# Changing a nanobody against ferrous iron transport protein A

The target was ferrous iron transport protein A from Actinomadura, and the binder was a 124-residue nanobody. All structures and outcomes here were computed, and none was checked by experiment.

Target sequence: MTAQTVTEQTTDEPETDKGVATIPGAQLRLGDVIDYPHGPAAITEMAALGYLTDALGPGSVVIKHARRAPRAIAGAQDVQVLLPRPREVA

Starting design: QVQLQESGGGLVQAGGSLRLSCAASGRYVVLLTMGWFRQAPGKEREFVAAVNLLLDRTYYADSVKGRFTISRDNAKNTVFLQMNSLKPEDTAVYYCAGTREALERFGPGDFEYWGKGTQVTVSS

A model of the two together, with the target as the first chain:
């Protein structure tokens, strides 16, 4: 009757060379750290702007990193983020 | 990747007008800044005009202010350059450029994507 307990932590590895997750841009949230080739950068601000929806597609965001110009990320684009991710807002 | 395709170049007499178009296509087309540069023979590529979609602002080189107008069709990821009162010194290859970043300064190194260029020739 008792099945093996499978926890969500079996998919997360706190100290492996897999400290990176791939998520669509639509799932980005404040505090995510994007793993750029030129170095990781945390998202300090995010917005979805209505007048950009036609140009950017569904789920697209404009994000800001410290001391960098704002940039657009398409909602369907795969983005690499460092683990652990920031806590979800309750 | 994003691809940029210019059209609308050609030969025109001084005082005439031309309208350049640049269409962006490809996967994840997300360009917050698009603009135009030009390069005359023997000269460096120079900034002409840009539009910053995030700030909804347009920018022009001093040499073209009042004569050229940049505009953007957001639904089609297309930017236009209306060039009026053309002068022989406007003769150049005109390049479309774009980037995902919302720029307020416009060096060639700030742009991620470039078109192949379109020739504009203004005769006397």
């Amino acid at each position: 009757m008792t099945a093996q307990t499978v926890t969500e932590q079996t998919t997360d590895e706190p100290e492996t060379d897999k400290g990176v997750a791939t998520i669509p841009g639509a799932q980005l949230r404040l505090g995510d750290v994007i793993d750029y080739p030129h170095g990781p950068a945390a998202i300090t601000e995010m917005a979805a702007l209505g007048y950009l929806t036609d140009a950017l597609g569904p789920g697209s965001v404009v994000i800001k990193h410290a001391r960098r110009a704002p940039r657009a990320i398409a909602g369907a684009q795969d983005v690499q983020v460092l683990l652990p991710r920031p806590r979800e807002v309750a | 990747q994003v691809q940029l395709q210019e059209s609308g170049g050609g030969l025109v007499q001084a005082g005439g007008s031309l309208r350049l178009s640049c269409a962006a296509s490809g996967r994840y087309v997300v360009l917050l800044t698009m603009g135009w540069f030009r390069q005359a023979p023997g000269k460096e590529r120079e900034f002409v005009a840009a539009v910053n979609l995030l700030l909804d602002r347009t920018y022009y080189a001093d040499s073209v202010k009042g004569r050229f107008t940049i505009s953007r069709d957001n639904a089609k990821n297309t930017v236009f350059l209306q060039m009026n009162s053309l002068k022989p010194e406007d003769t150049a290859v005109y390049y479309c450029a774009g980037t995902r970043e919302a720029l307020e300064r416009f060096g060639p190194g700030d742009f991620e994507y470039w078109g192949k260029g379109t020739q504009v020739t203004v005769s006397s």

Numbering runs sequentially along each chain, without an antibody scheme. The starting design used all three binding loops. In CDR1, Tyr28 lay against target Ala74, Ala76 and Gln77, with Val30 and Leu32 flanking target Ala72. In CDR2, Leu53 met target Leu52, while Leu54 reached target Leu49, Tyr51, Val62 and Pro70.

In CDR3, Arg100 and Ala102 made backbone hydrogen bonds with target Ala72 and Pro70, and Glu101 touched target Ala69. Target Arg71 lay near Arg100 and formed a salt bridge with binder Glu112.

Each mutant was made from, and compared with, the best design so far, called the working design.

## Tyr28→Gln + Arg100→Ile

With Tyr28→Gln + Arg100→Ile introduced, predicted affinity fell sharply. The mutant could not be placed reliably on the target. It had shed a like charge beside target Arg71, but also the aromatic ring covering target Ala74, Ala76 and Gln77.

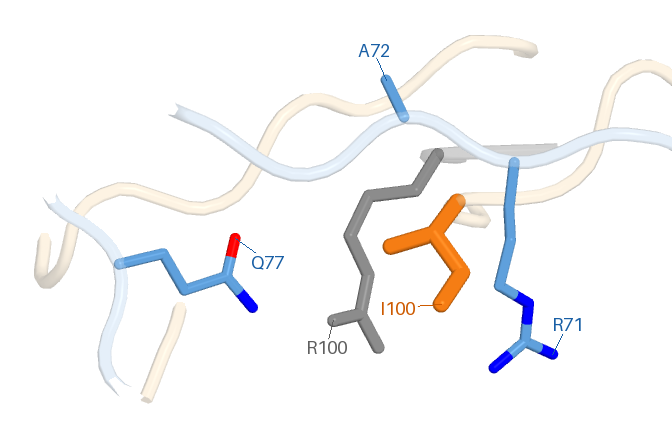
Arg100→Ile near target Arg71, Ala72 and Gln77, with the old side chain gray, the new one orange and target residues blue. Dashes in these pictures mark polar contacts in a single prediction; the description keeps to bonds found in a majority of the models.

## Tyr28→Asn + Leu53→Trp

Following Tyr28→Asn + Leu53→Trp, the target was expected to be bound far less well. A CDR1 contact had shrunk while the side chain facing target Leu52 had grown. With no dependable binding arrangement, neither could be singled out.

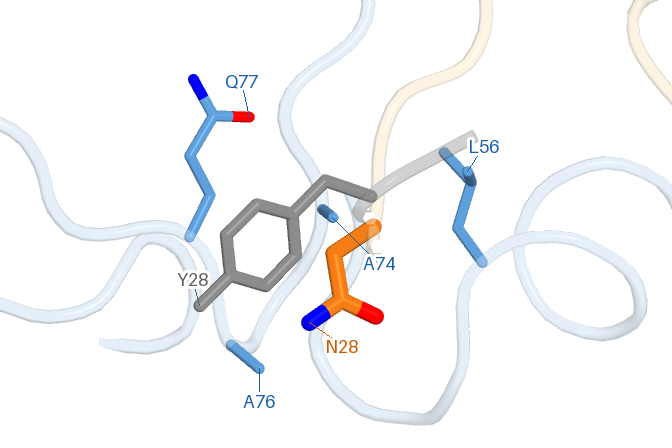
Tyr28→Asn near target Leu56, Ala74, Ala76 and Gln77.

## Leu53→Pro + Glu112→Asp

The Leu53→Pro + Glu112→Asp mutant was a much poorer binder in the model, and its placement was uncertain. Proline may have constrained CDR2, and the shorter aspartate may have fallen short of target Arg71.

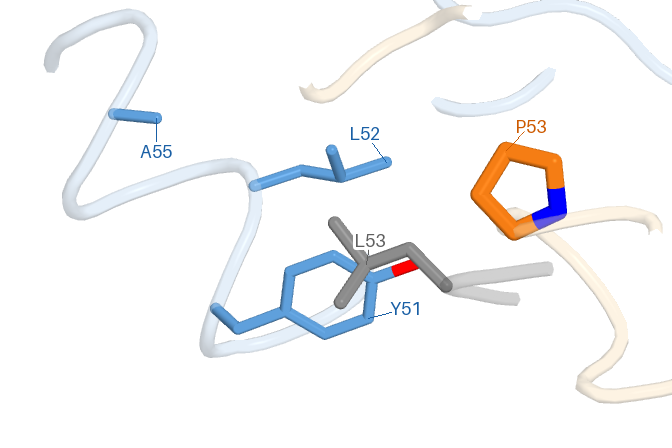
Leu53→Pro near target Tyr51, Leu52 and Ala55.

## Leu32→Ile + Leu53→Ala

Leu32→Ile + Leu53→Ala was predicted to perform far worse than the working design. No convincing complex emerged. Isoleucine branches nearer the backbone, which might have disturbed the fit against target Val62, Arg71 and Ala72, while alanine offered target Leu52 little surface.

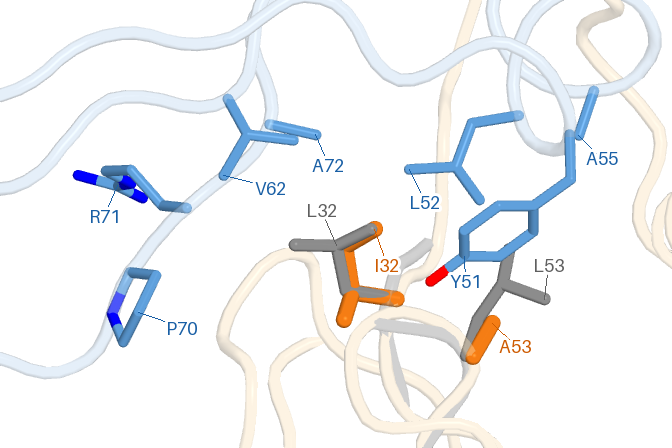
Leu32→Ile + Leu53→Ala laid onto the earlier design's pose, near target Leu52, Val62, Arg71 and Ala72.

## Tyr28→Gln + Glu101→Tyr

Tyr28→Gln + Glu101→Tyr seemed to hurt predicted binding badly. The pair removed a ring from CDR1 and added one where glutamate had touched target Ala69. The model found no trustworthy fit, leaving the cause open.

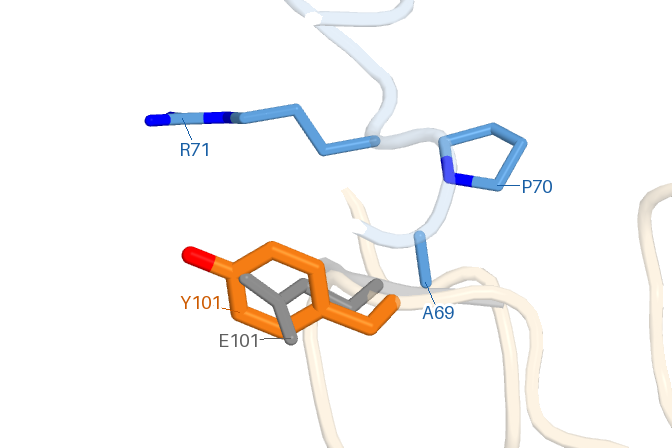
Glu101→Tyr near target Ala69, Pro70 and Arg71.

## Tyr28→Leu + Leu53→Val

In the calculations, Tyr28→Leu + Leu53→Val appeared to compromise binding. Leu28 retained target Ala76 and Gln77 but lost Ala74, and Val53 only grazed target Tyr51 and Leu52. Both smaller side chains probably buried less surface. The starting design remained the working design.

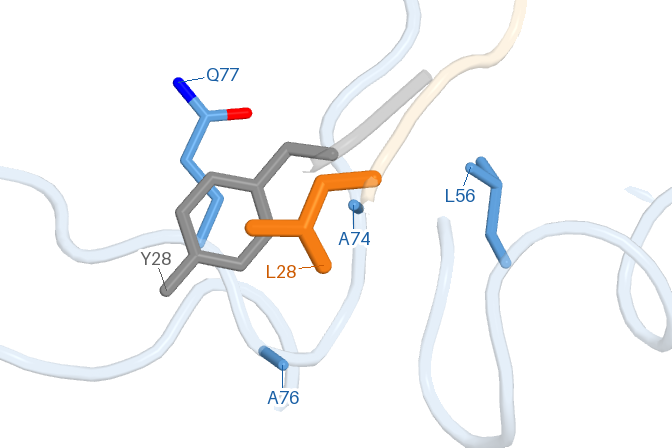
Tyr28→Leu near target Leu56, Ala74, Ala76 and Gln77.

## Tyr28→Asn + Arg100→Gln

With Tyr28→Asn + Arg100→Gln, predicted affinity rose. Gln100 kept the backbone pairing with target Ala72, added another hydrogen bond to that backbone, and hydrogen-bonded to target Arg71 and Gln77. Replacing a repelling charge with a neutral amide, which can both donate and accept hydrogen bonds, was a plausible reason, though it was not tested alone.

Asn28 still met target Ala76 and Gln77, while binder Leu32 lost target Val62. Both changes entered the working design.

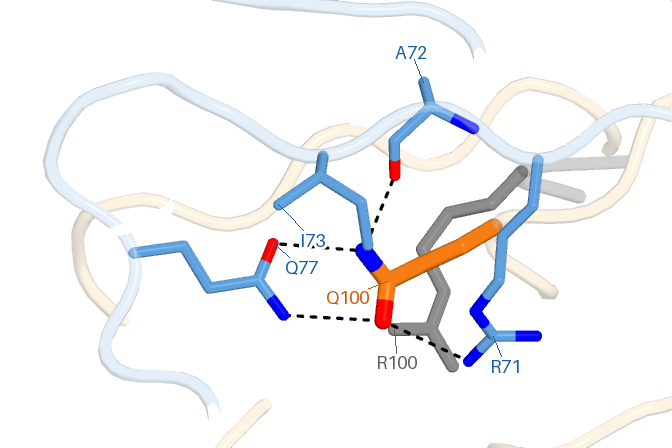
Arg100→Gln near target Arg71, Ala72, Ile73 and Gln77.

## Leu54→Ala + Glu101→Gly

After Leu54→Ala + Glu101→Gly, the target was expected to be held much more weakly. In the working design, Glu101 had formed salt bridges with target Arg68 and Arg71, which glycine could not supply. Binder positions 54 and 102 also stopped packing against target Pro70, so two neighboring patches thinned together.

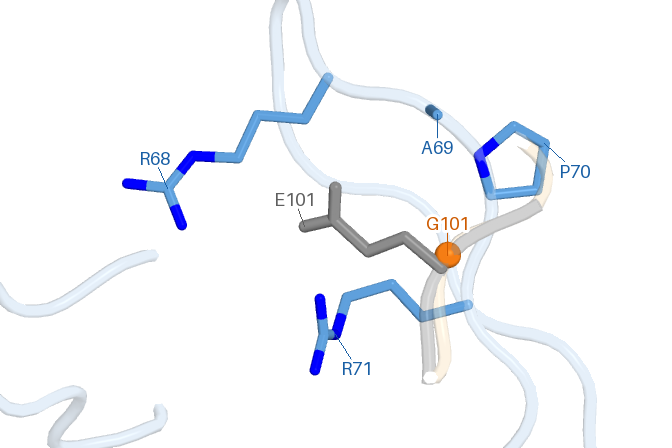
Glu101→Gly near target Arg68, Ala69, Pro70 and Arg71.

## Val29→Thr + Leu53→Met

The Val29→Thr + Leu53→Met mutant was a weaker predicted binder. Both original residues had touched the target only lightly. Thr29 still brushed target Gln77, and Met53 gained a backbone hydrogen bond with target Tyr51, so the contacts did not explain the decline.

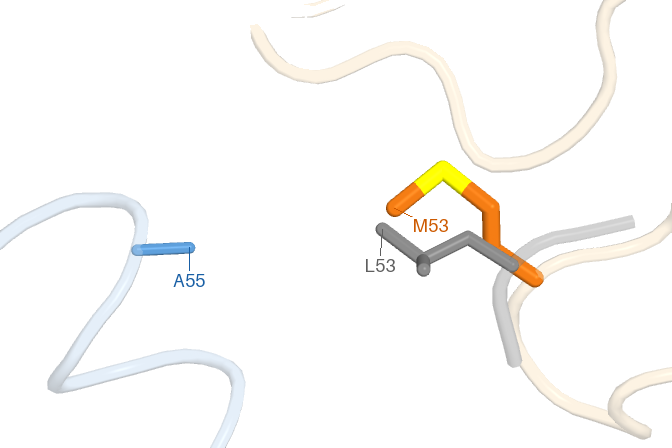
Leu53→Met near target Ala55.

## Thr99→Ser + Gln100→Asp

Thr99→Ser + Gln100→Asp performed far worse in the model. Position 99 had no lasting target contact either way. Asp100 gained a salt bridge with target Arg71, but glutamine's side-chain hydrogen bonds disappeared, as did the bridges from binder Glu101 and Glu112 to that arginine. A third acid may simply have competed for the same partner.

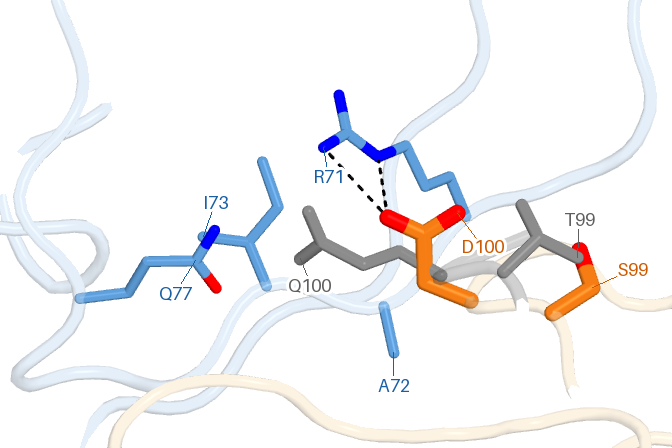
Thr99→Ser + Gln100→Asp near target Arg71, Ala72, Ile73 and Gln77.

## Leu32→Phe + Gln100→Thr

Leu32→Phe + Gln100→Thr seemed very damaging to predicted binding, and the mutant had no reliable orientation. Phenylalanine may have crowded target Arg71 and Ala72, and threonine was probably too short to reproduce glutamine's hydrogen bonds.

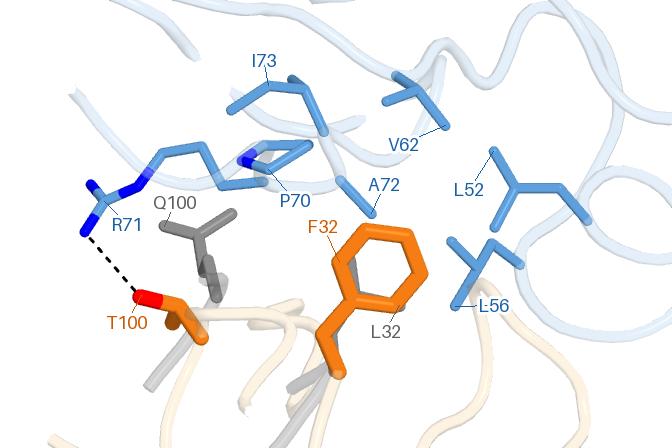
Leu32→Phe + Gln100→Thr near target residues including Leu56, Val62, Arg71 and Ala72.

## Asn28→Lys + Ala102→Leu

By prediction, Asn28→Lys + Ala102→Leu appeared to weaken binding severely. The complex was too uncertain to read. Lysine added charge where asparagine had met target Ala76 and Gln77, and leucine may have been too bulky for alanine's close approach to target Pro70.

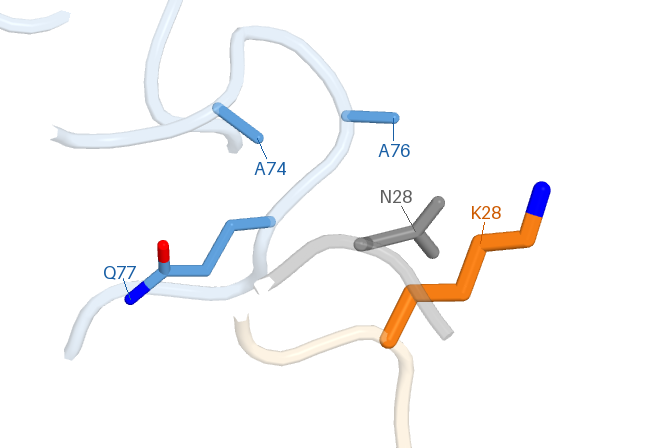
Asn28→Lys near target Ala74, Ala76 and Gln77.

## Val29→Ala + Gln100→Arg

With Val29→Ala + Gln100→Arg introduced, computed affinity dropped steeply. Arg100 kept the backbone pairing with target Ala72, but lost glutamine's side-chain hydrogen bonds and restored the like charge beside target Arg71. This supported the case for glutamine, although Ala29 also lost its light contacts and Asn28 shifted from target Ala76 to Ala74.

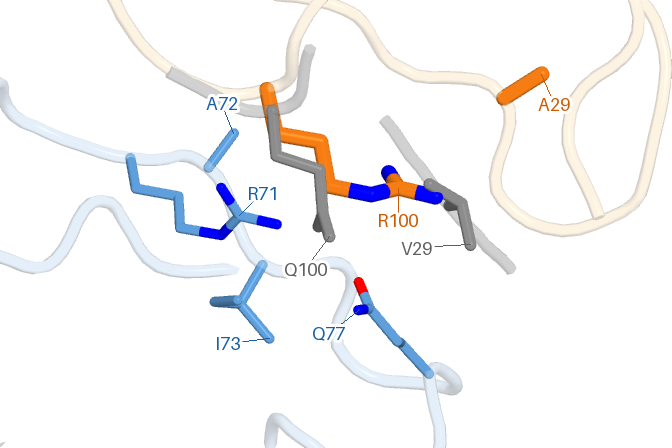
Val29→Ala + Gln100→Arg near target Arg71, Ala72, Ile73 and Gln77.

## Val30→Gly + Glu101→Trp

Following Val30→Gly + Glu101→Trp, the target was expected to be bound better. Trp101 gave up glutamate's salt bridges but spread across target Tyr36, His65, Arg68, Ala69 and Arg71. A broad ring can lie against both aromatic and arginine side chains, which may have outweighed those losses and that of binder Glu112's bridge.

Gly30 only skimmed valine's former partners, target Leu56, Ala72 and Ala74. Meanwhile, binder Leu32 gained target Leu56 and binder Asn74 gained target Ala55. Both changes were carried forward.

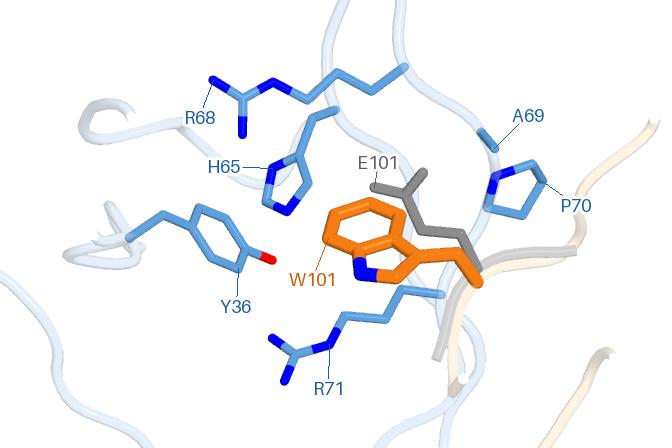
Glu101→Trp near target Tyr36, His65, Arg68, Ala69, Pro70 and Arg71.

## Leu53→Trp + Gly107→Arg

The Leu53→Trp + Gly107→Arg mutant was a better predicted binder. Leucine had met only target Leu52, whereas tryptophan covered Tyr51, Leu52 and Ala55 on the target's helix. Binder Leu54 regained target Val62 and the Glu112 salt bridge returned, though the new Leu32 and Asn74 contacts vanished.

Position 107 never settled against the target, making Trp53 the likelier contributor. Yet Trp53 had fared badly alongside Asn28 earlier, so its value probably depended on the surrounding residues. Both changes joined the working design.

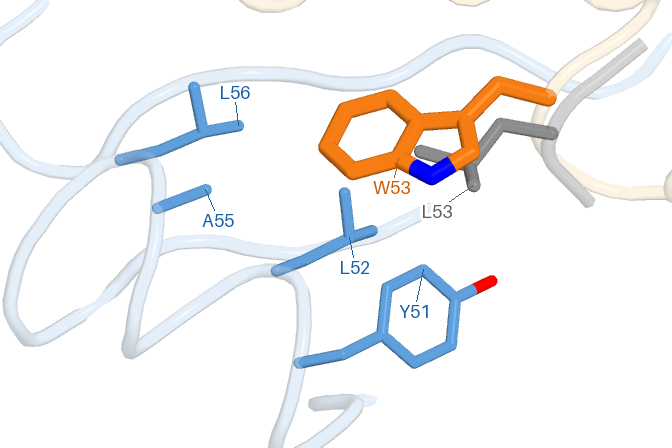
Leu53→Trp near target Tyr51, Leu52, Ala55 and Leu56.

## Val29→Ala + Trp101→Glu

Val29→Ala + Trp101→Glu was predicted to perform far worse. Glutamate formed a salt bridge with target Arg71 but abandoned the rest of tryptophan's patch, suggesting that coverage mattered more than charge pairing. Ala29 also loosened against target Gln77, and CDR2 lost packing against target Tyr51 and Val62.

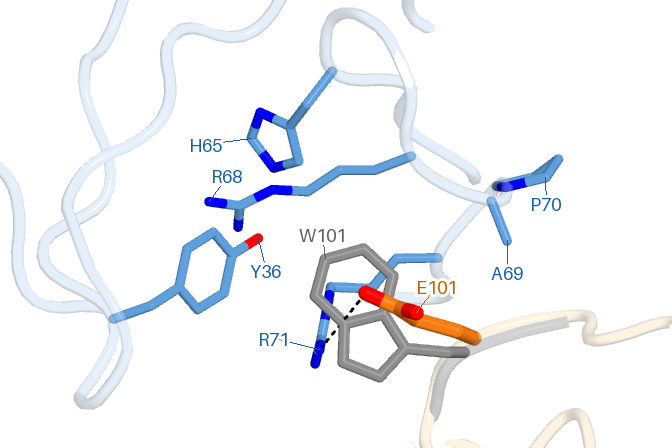
Trp101→Glu near target Tyr36, His65, Arg68, Ala69, Pro70 and Arg71.

## Ala102→Met + Glu112→Tyr

Ala102→Met + Glu112→Tyr seemed to hurt modelled binding greatly, leaving no credible placement. Methionine may have crowded target Pro70, and tyrosine could not replace the salt bridge to target Arg71.

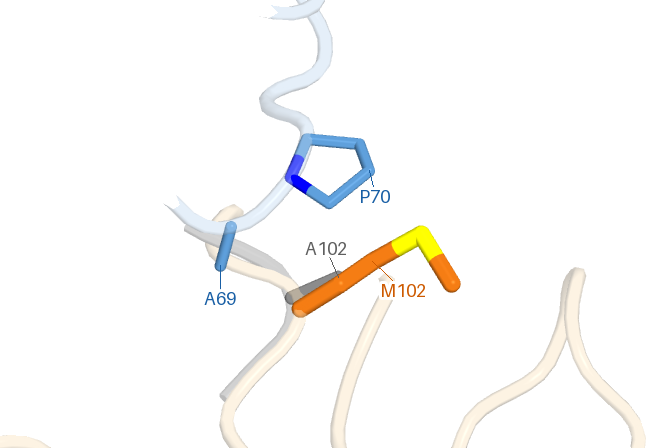
Ala102→Met near target Ala69 and Pro70.

## Trp101→Gln + Glu112→Asp

In the model, Trp101→Gln + Glu112→Asp appeared to impair binding heavily. Of tryptophan's partners, Gln101 kept only target Arg71. Asp112, one carbon shorter than glutamate, merely brushed that arginine and made no salt bridge. Either loss could have mattered.

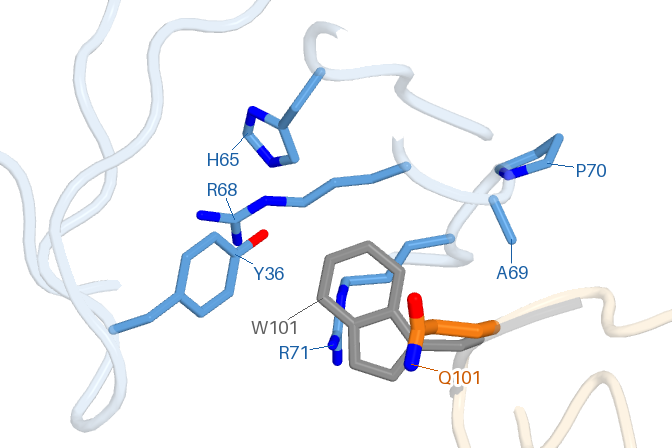
Trp101→Gln near target Tyr36, His65, Arg68, Ala69, Pro70 and Arg71.

## The final design and what the target favors

The best design carried Tyr28→Asn + Val30→Gly + Leu53→Trp + Arg100→Gln + Glu101→Trp + Gly107→Arg. It was predicted to bind far better than the start, with a confidently modelled interface.

Final sequence: QVQLQESGGGLVQAGGSLRLSCAASGRNVGLLTMGWFRQAPGKEREFVAAVNWLLDRTYYADSVKGRFTISRDNAKNTVFLQMNSLKPEDTAVYYCAGTQWALERFRPGDFEYWGKGTQVTVSS

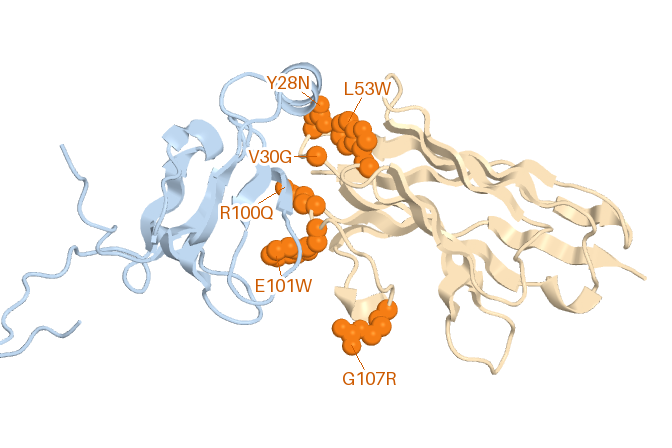
The final complex, with the target pale blue, the binder pale orange and side chains differing from the start as orange spheres.

The predictions favored a binder organized around target Arg71. They preferred a neutral glutamine at binder position 100 to hydrogen-bond with it and Gln77, and a glutamate at 112 long enough to form a salt bridge. Tryptophan at 101 covered the neighboring target patch of Tyr36, His65, Arg68 and Ala69. A small alanine suited 102, where the backbone paired with target Pro70.

Elsewhere they favored hydrophobic coverage: Trp53 on the target's helix, Leu54 against target Val62 and Pro70, Leu32 against target Arg71 and Ala72, and Val29 against target Gln77. Asn28 ended up touching target Leu56 and hydrogen-bonding to the backbone of target Ala55.

Because changes came in pairs, each preference remained an inference. The predictions argued against either charge at binder position 100, bulk at 102, smaller side chains at 53, 54 or 101, and replacing Leu32 or Glu112.